Target, a sigma-70 family RNA polymerase sigma factor from Alistipes sp.: MSDNRRIVEALKTGDEETFKEVYTAFCAPLRHYATTILQNEQAAYEVVQDVFTAVWLNRKRLDAAKPLRNYLLRAVHNNSLRLLKYDEARRRREISAAAELHGGWDQEKEVPPPELAPAISRLPEQSRKVLLMSYWENKKNAAIATELSISVRTVETILYKVVKKLRGEIKKK

Starting design, a 75-residue minibinder: MSREERVERAIREADEILDEYEGMELDEELVERLEGLFSDRLWIVIQNGPRRTLRRFINTRYRRYREIVERYRRR

Structure prediction before any mutation:
């Protein structure tokens, strides 16, 4: 059994010591990676913290057959790019400068903004799974439907309602 | 093998992987395989390369990788 499988299986059972070991092993290289994208060490730190929070909250969804470090890398990359695009879009509105990347959320299946993590954690389990599979793991709706044994139409409905609800949370702020 | 040689090999292998998958008709299994192969090389660059090398890799090879995956997702 590979070390990755042992680690992921322990995380899925709620082993906090294993989670601490994973954090210790990967925090520094992931912060280095995020800093390379964001050119802002504090923002990189926050992205990495948010990713590890999401990993813990969704630990039962982890796939022991796949390298955990690659899952972490994808999540950090997507969150870093999203934050970079958000900062660029905000600065452009203030200075009228062109954006390098698109900004915002919900249009192109990018990872949700970090400030939505509390609202995402409060979603019903199935709704949270569907959201994360779509936006975090970049799975097509048909693949989500197959994996969860529900119809594609049901996946579409869940995503519509969840995205609409989360947009309402942003608006209240 | 030196850290620099490992990074150079990883970049070369990443280019070969991207060249191979760029022309393929992708499905979920192939996209997952691509992610694994590419991510293994990216980790080598993260752990062994200077920041400027990592930045260039992200802006070129990671961008190519994302374009391949996004083509699949948009179908």
């Amino acid at each position: 059994m590979s070390d990755n499988r042992r680690i992921v299986e322990a995380l899925k059972t709620g082993d906090e010591e294993t989670f601490k070991e994973v954090y210790t092993a990967f925090c520094a290289p992931l912060r280095h990676y995020a800093t390379t994208i964001l050119q802002n060490e504090q923002a990189a730190y926050e992205v990495v913290q948010d990713v590890f929070t999401a990993v813990w909250l969704n630990r039962k969804r982890l796939d022991a057959a796949k390298p955990l470090r690659n899952y972490l890398l994808r999540a950090v990359h997507n969150n870093s790019l999203r934050l970079l695009k958000y900062d660029e879009a905000r600065r452009r509105r203030e200075i009228s400068a062109a954006a390098e990347l698109h900004g915002g959320w919900d249009q192109e299946k990018e990872v949700p903004p970090p400030e939505l993590a509390p609202a995402i954690s409060r979603l019903p389990e199935q709704s949270r799974k569907v959201l994360l599979m779509s936006y975090w793991e970049n799975k097509k709706n048909a693949a989500i439907a197959t994996e969860l044994s529900i119809s594609v139409r049901t996946v579409e409905t869940i995503l519509y309602k969840v995205v609409k609800k989360l947009r309402g949370e942003i608006k209240k702020k | 093998m030196s850290r620099e040689e490992r990074v150079e090999r990883a970049i070369r292998e990443a280019d070969e992987i991207l060249d191979e998958y760029e022309g393929m008709e992708l499905d979920e299994e192939l996209v997952e395989r691509l992610e694994g192969l590419f991510s293994d090389r990216l980790w080598i660059v993260i752990q062994n390369g200077p920041r400027r090398t990592l930045r260039r890799f992200i802006n070129t090879r990671y961008r190519r990788y994302r374009e391949i995956v996004e083509r699949y997702r948009r179908r």

The site was a largely helical surface of the target. Target F26, P29, L30, Y33 and L73 offered nonpolar contacts, with H32, T36, N70 and H77 nearby, while K66, R69 and R74 supplied positive charge. The binder faced this surface with its second and third helices. All structures and outcomes described here are predictions from models, and none has been checked by experiment. Each round was compared with the parent sequence, the best design up to that point.

## Round 1: position 54

The mutation L54->V shortened a helix 3 side chain that rested against target Y33 and T36. The predicted effect was strongly negative, and the parent sequence was kept. The variant could not be placed reliably on the target. Valine branches close to the backbone and favors helices less than leucine does, so it may have fitted this spot poorly.

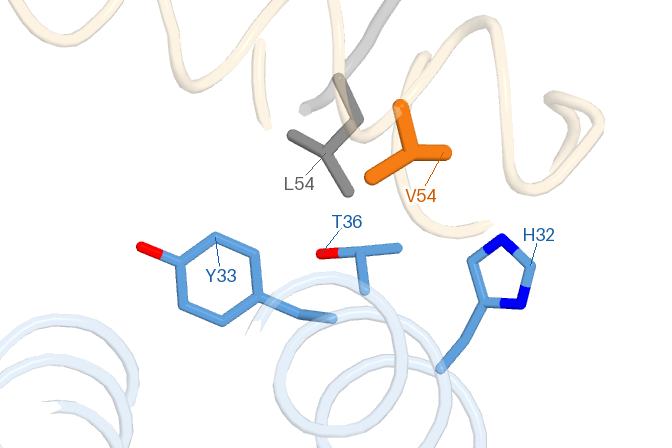
L54->V near target H32, Y33 and T36, with the old side chain in gray, the new one in orange and target residues in blue. These views use one predicted model apiece and draw its polar contacts as dashes; some don't hold up in repeat predictions, and the text doesn't count them.

## Round 2: positions 51, 58 and 61

R51->Q/I58->L/R61->P altered helix 3. Binder R51 had touched target H32 and T36, binder I58 had met target Y33, T36 and I37, and binder R61 had no lasting contact. The combination was predicted to be advantageous and became the parent sequence.

Q51 kept the same partners, L58 retained target Y33 and I37, and P61 made no steady contact. The backbone of binder G49 gained a hydrogen bond to target H32, while binder W43 lost one to the backbone of target R69. Helix 3 may have settled differently, but no single mutation could be credited.

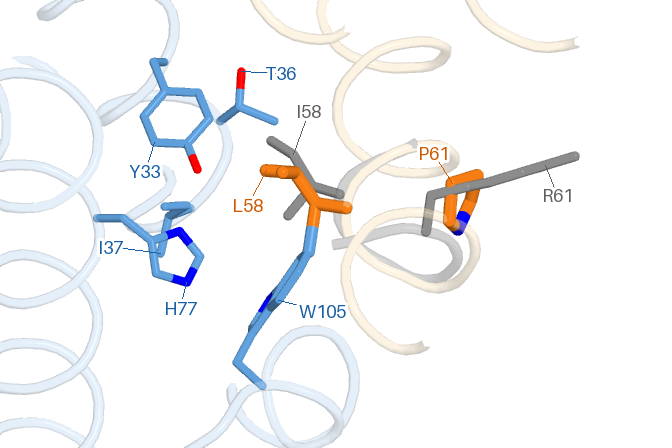
I58->L and R61->P with target Y33, T36, I37, H77 and W105.

## Round 3: positions 43, 55 and 58

In W43->F/R55->K/L58->V, the tryptophan had lain among target F26, P29, L30, R69 and L73 and hydrogen-bonded to target N70. Binder R55 had grazed target T36 and Q39, and binder L58 had contacted target Y33 and I37. The variant was expected to be a much weaker binder and was dropped.

The pose moved. F43 lost target L30 and the hydrogen bond, V58 lost target I37, and K55 leaned on target T36. The smaller side chains at 43 and 58 plausibly left the nonpolar surface underfilled.

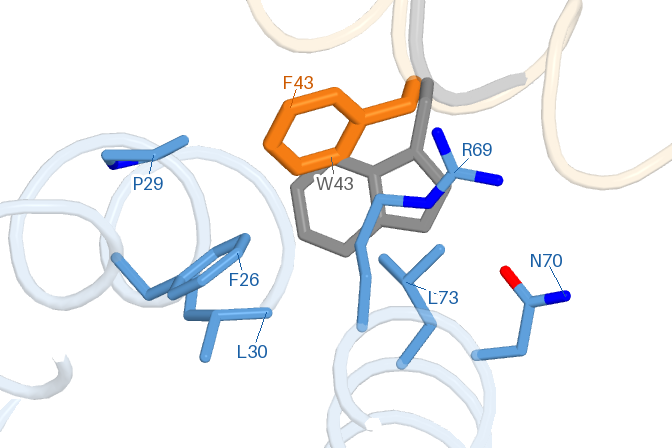
W43->F with target F26, P29, L30, R69, N70 and L73.

## Round 4: position 39

S39->L replaced a small polar residue in helix 2 that touched target N70. Its predicted effect was positive, and it was carried forward.

L39 still met target N70, in a shifted pose that brought binder L58 against target T36. Binder L42 and I46 lost target L73, and binder W43 lost its hydrogen bond to target N70. Leucine may have helped by burying more surface and stabilizing the helix, although the contacts showed no clear gain.

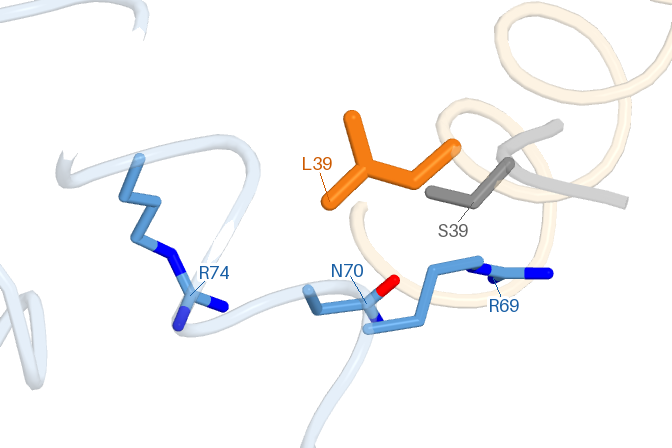
S39->L with target R69, N70 and R74.

## Round 5: position 66

R66->E reversed the charge of a binder residue that only brushed target N138. The mutation was predicted to be tolerated, without a clear benefit, and was not adopted. E66 hydrogen-bonded to target H77, while binder L58 lost target T36. These changes may have offset each other, or both may have mattered little.

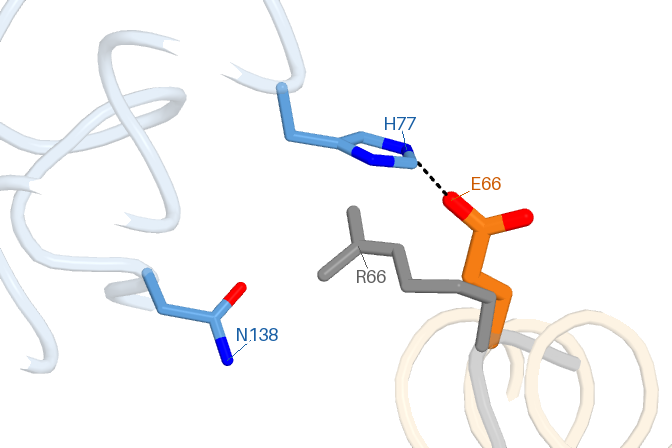
R66->E with target H77 and N138.

## Round 6: position 35

E35->Q removed the charge from a binder residue that formed a salt bridge with target R74 and a hydrogen bond with target N138. This was predicted to be highly damaging, so the glutamate stayed.

Q35 held no steady contact. Binder L42, I46 and W43 recovered the interactions lost in round 4, while binder L58 and R73 lost contact with target T36 and K140, respectively. Because glutamine is nearly the same size as glutamate, the missing negative charge was the likely cause.

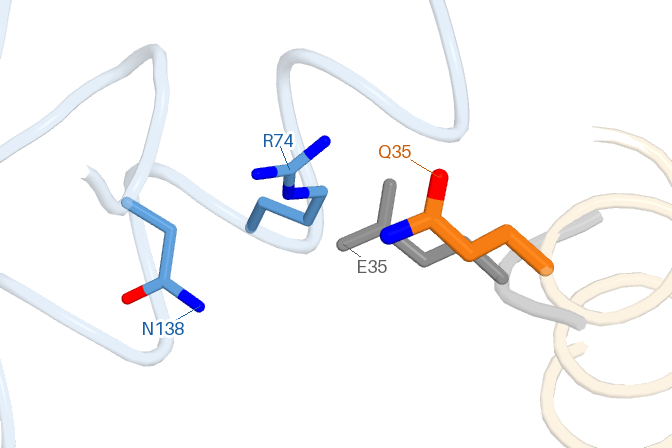
E35->Q with target R74 and N138.

## Round 7: position 11

I11->F enlarged a helix 1 residue that had no regular contact with the target. The variant was expected to be a stronger binder and became the parent sequence.

F11 also stayed clear of the target, and binder Q51, R55 and L58 lost contact with target T36. The interface did not explain the gain. Better packing within the binder was one possibility.

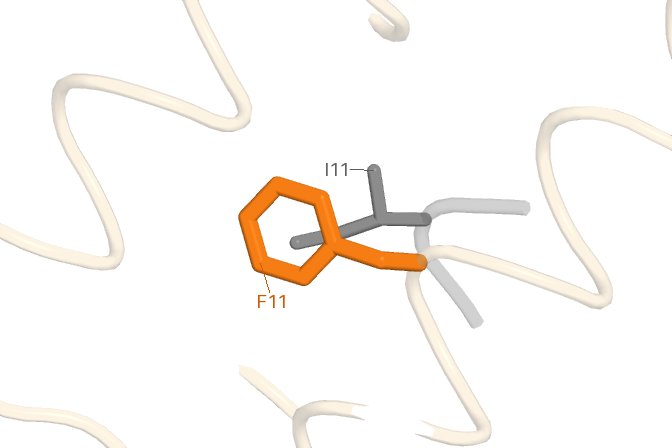
I11->F, with no target residue near enough to be drawn.

## Round 8: positions 35, 54 and 62

E35->A/L54->I/Y62->L changed the binder residues facing target R74, the Y33 and T36 pair, and H77, respectively. The predicted effect was large and negative, and the mutations were discarded.

In a displaced pose, A35 and L62 hardly reached their partners, whereas I54 kept its own and added target H32. Loss of the salt bridge probably contributed, as in round 6, but the other mutations could have shared the cost.

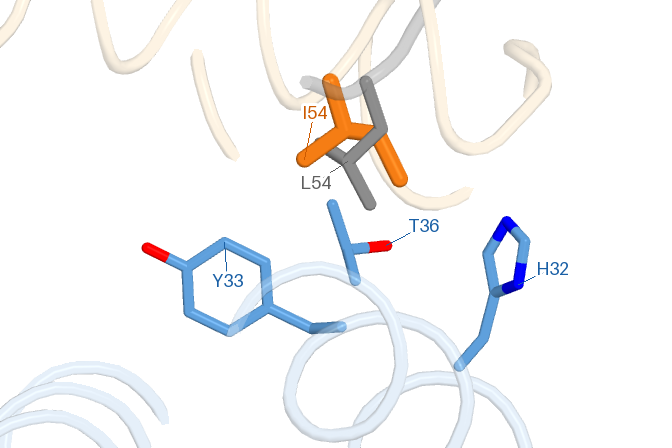
L54->I with target H32, Y33 and T36.

## Round 9: positions 39, 51 and 55

Next came L39->A/Q51->E/R55->H. In the parent sequence, L39 contacted target N70 and L73, Q51 contacted target H32 and T35, and R55 skimmed target T36 and Q39. A much weaker binder was predicted, and the parent sequence stood.

A39 reached only target N70. E51 left its former partners for target T36 and a hydrogen bond to target Q39, and H55 also met target T36. Binder W43 and I46 regained some earlier contacts. A penalty for shrinking position 39 would fit round 4, though it was not isolated here.

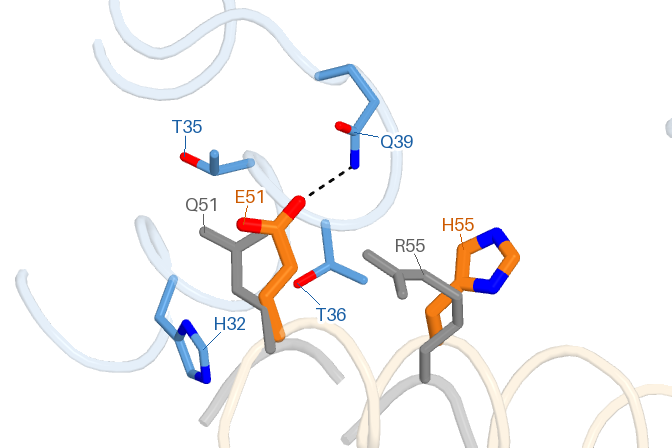
Q51->E and R55->H with target H32, T35, T36 and Q39.

## Round 10: positions 54, 58 and 74

L54->G/L58->F/R74->K replaced both helix 3 leucines lying against target Y33, along with a binder arginine at the fringe of target K140. The set was predicted to be severely damaging and was rejected. No dependable binding arrangement emerged. Glycine removes the side chain and destabilizes helices, which, given round 1, made position 54 the leading suspect.

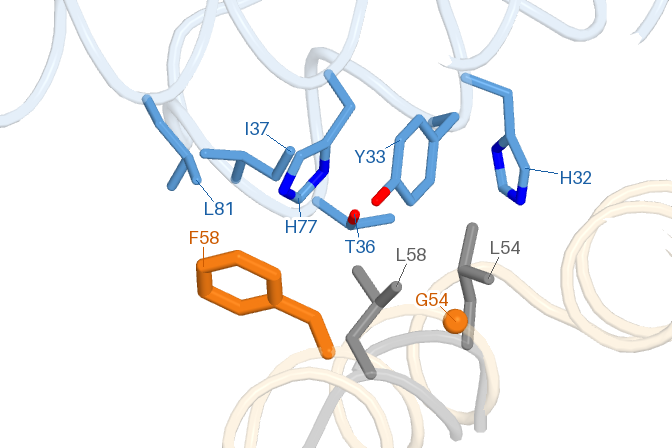
L58->F and L54->G with target H32, Y33, T36, I37, H77 and L81.

## Round 11: positions 40, 43 and 62

Before D40->W/W43->M/Y62->M, binder D40 formed a salt bridge with target R69. Binder W43 covered target F26, P29, R69 and L73, and binder Y62 touched target H77. The predicted effect was sharply negative, and nothing was retained. The variant's position on the target was uncertain. Losing the charge pair and the aromatic rings together probably removed too much support.

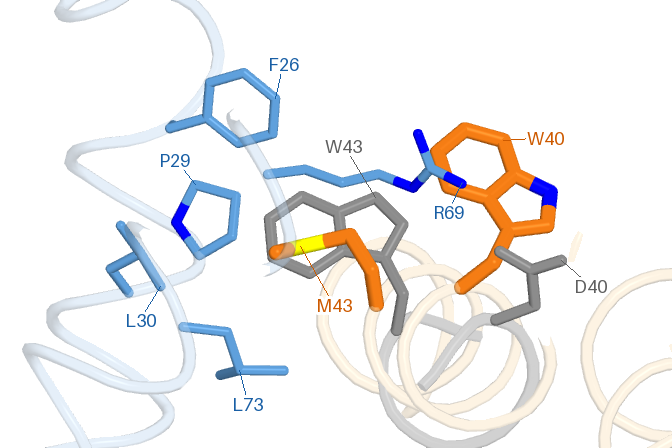
W43->M and D40->W with target F26, P29, L30, R69 and L73.

## Round 12: positions 40, 43 and 73

D40->Y/W43->E/R73->G changed the same aspartate and tryptophan, plus binder R73, which lay against target K140 and hydrogen-bonded to it through the backbone. This variant was expected to be a far weaker binder and was set aside. It yielded no trustworthy complex. A glutamate would suit the largely nonpolar surroundings of position 43 poorly, although the individual effects could not be separated.

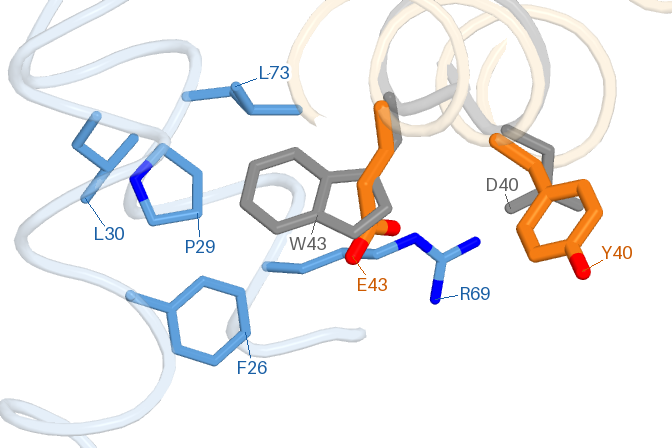
W43->E and D40->Y with target F26, P29, L30, R69 and L73.

## Round 13: position 58

L58->Y placed an aromatic ring where the leucine had contacted target Y33. It was predicted to be tolerated, with essentially no change, and the leucine was kept.

Y58 instead lay against target I37 and H77 and hydrogen-bonded to the latter. Binder Q51 gained hydrogen bonds to target H32 and the backbone of target T36. The position apparently had room for a ring, but the new contacts may only have replaced what leucine provided.

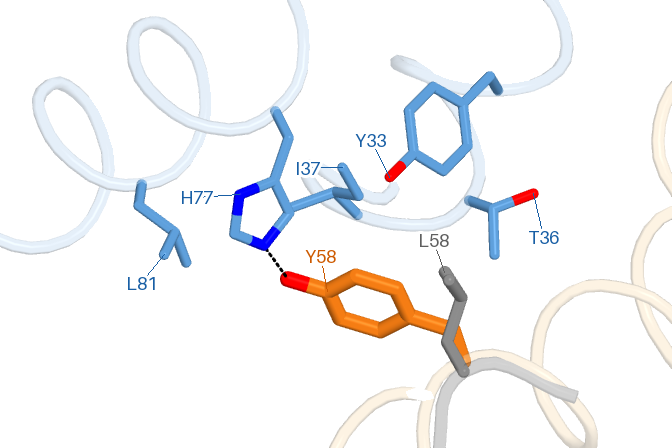
L58->Y with target Y33, T36, I37, H77 and L81.

## Round 14: position 40

D40->Y, now on its own, replaced the salt-bridge partner of target R69. The mutation was predicted to be very damaging and was not kept. Y40 made only glancing contact with that arginine, and binder Q51 picked up target T36. A bulky neutral ring seemed unable to substitute for the carboxylate, so this mutation could have accounted for much of the loss in round 12.

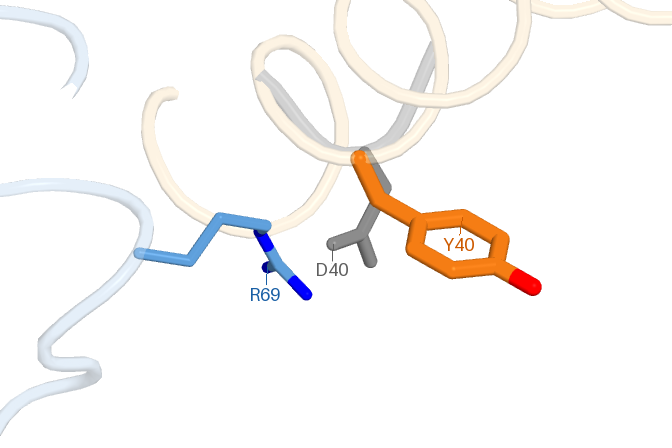
D40->Y with target R69.

## Round 15: positions 43, 46 and 62

W43->L/I46->Y/Y62->L changed the tryptophan over target F26, P29, R69 and L73, the isoleucine against target P29 and Y33, and the tyrosine beside target H77. The predicted effect was heavily negative, leaving the parent sequence in place. No well-defined pose was obtained. Leucine may have underfilled position 43 while tyrosine crowded position 46, but neither was tried alone.

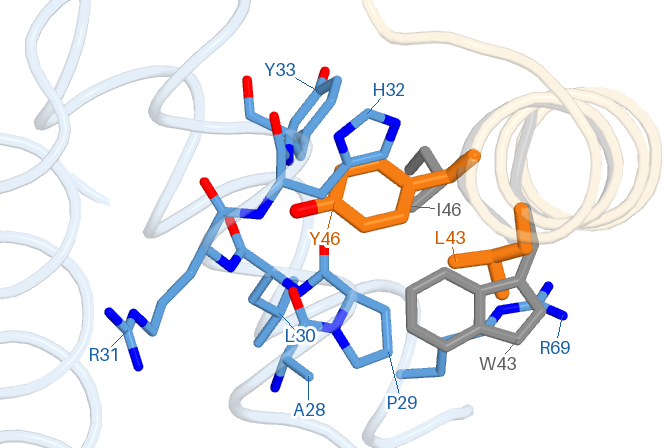
I46->Y and W43->L, laid onto the parent sequence's pose, with target A28, P29, L30, R31, H32, Y33 and R69.

## Round 16: position 40

D40->N exchanged the aspartate paired with target R69 for a neutral residue of similar shape. A weaker binder was expected, though the loss was smaller than with tyrosine, and the aspartate was retained.

N40 hydrogen-bonded to target R69, and binder W43 regained target L30. The order of aspartate, then asparagine, then tyrosine suggested that a compact polar group preserved part of the interaction and that the charge supplied the rest.

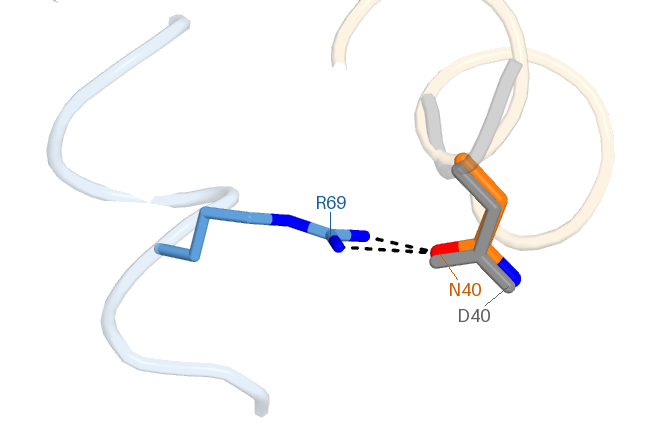
D40->N with target R69.

## Round 17: position 75

R75->M changed the binder's C-terminal residue, which had marginal contact with target K140. The predicted effect was neutral, and the mutation was not taken up. M75 touched that lysine just as lightly, suggesting that charge at this end of the chain mattered little.

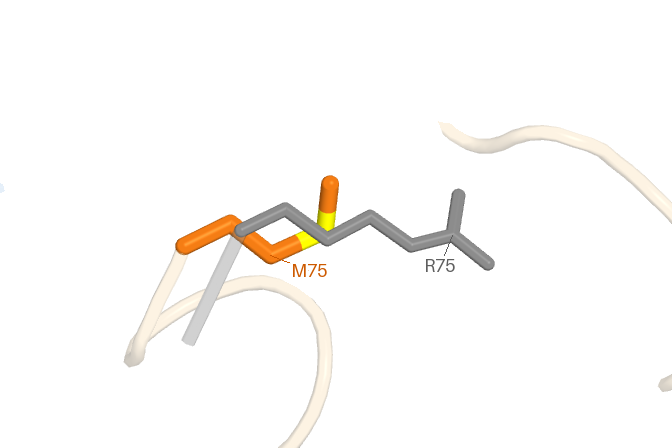
R75->M, with the old binder laid onto the new pose and no target residue close enough to be drawn.

## Final design and target preferences

The best design came from round 7 and carried I11->F/S39->L/R51->Q/I58->L/R61->P. It was expected to be a much stronger binder than the starting design, and its interface was modelled with confidence.

Final sequence: MSREERVERAFREADEILDEYEGMELDEELVERLEGLFLDRLWIVIQNGPQRTLRRFLNTPYRRYREIVERYRRR

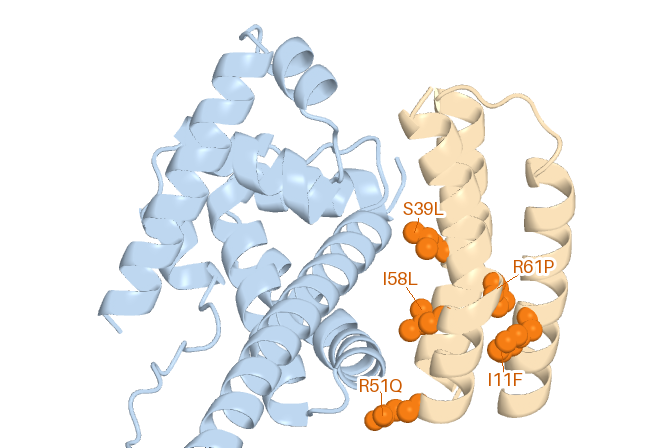
The final complex, with the target in pale blue, the binder in pale orange and side chains that differ from the start as orange spheres.

The predictions favored a nonpolar contact surface supported by acidic residues. The clearest evidence was for binder E35 opposite target R74 and binder D40 opposite target R69, where even neutral amides were unfavorable. Binder E32 paired with target K66 but was never varied.

Leucine was preferred to serine at binder position 39, beside target N70 and L73, and to valine at position 54, against target Y33 and T36. Binder L42, I46 and L58 also covered target Y33, and position 58 accepted tyrosine. Binder W43, over target F26, P29, R69 and L73, and binder Y62, beside target H77, appeared best left as they were, although their replacements were only tried alongside other mutations. Binder G49 and Q51 met target H32, and binder R73 met target K140. F11 was favored away from the interface, while the substitutions at binder positions 66 and 75 made little difference.

Overall, the predictions argued against neutralizing E35 or D40, shortening L54 and, more tentatively, shrinking W43. Extra hydrogen bonds around target H32 and H77 were not enough by themselves to improve predicted binding.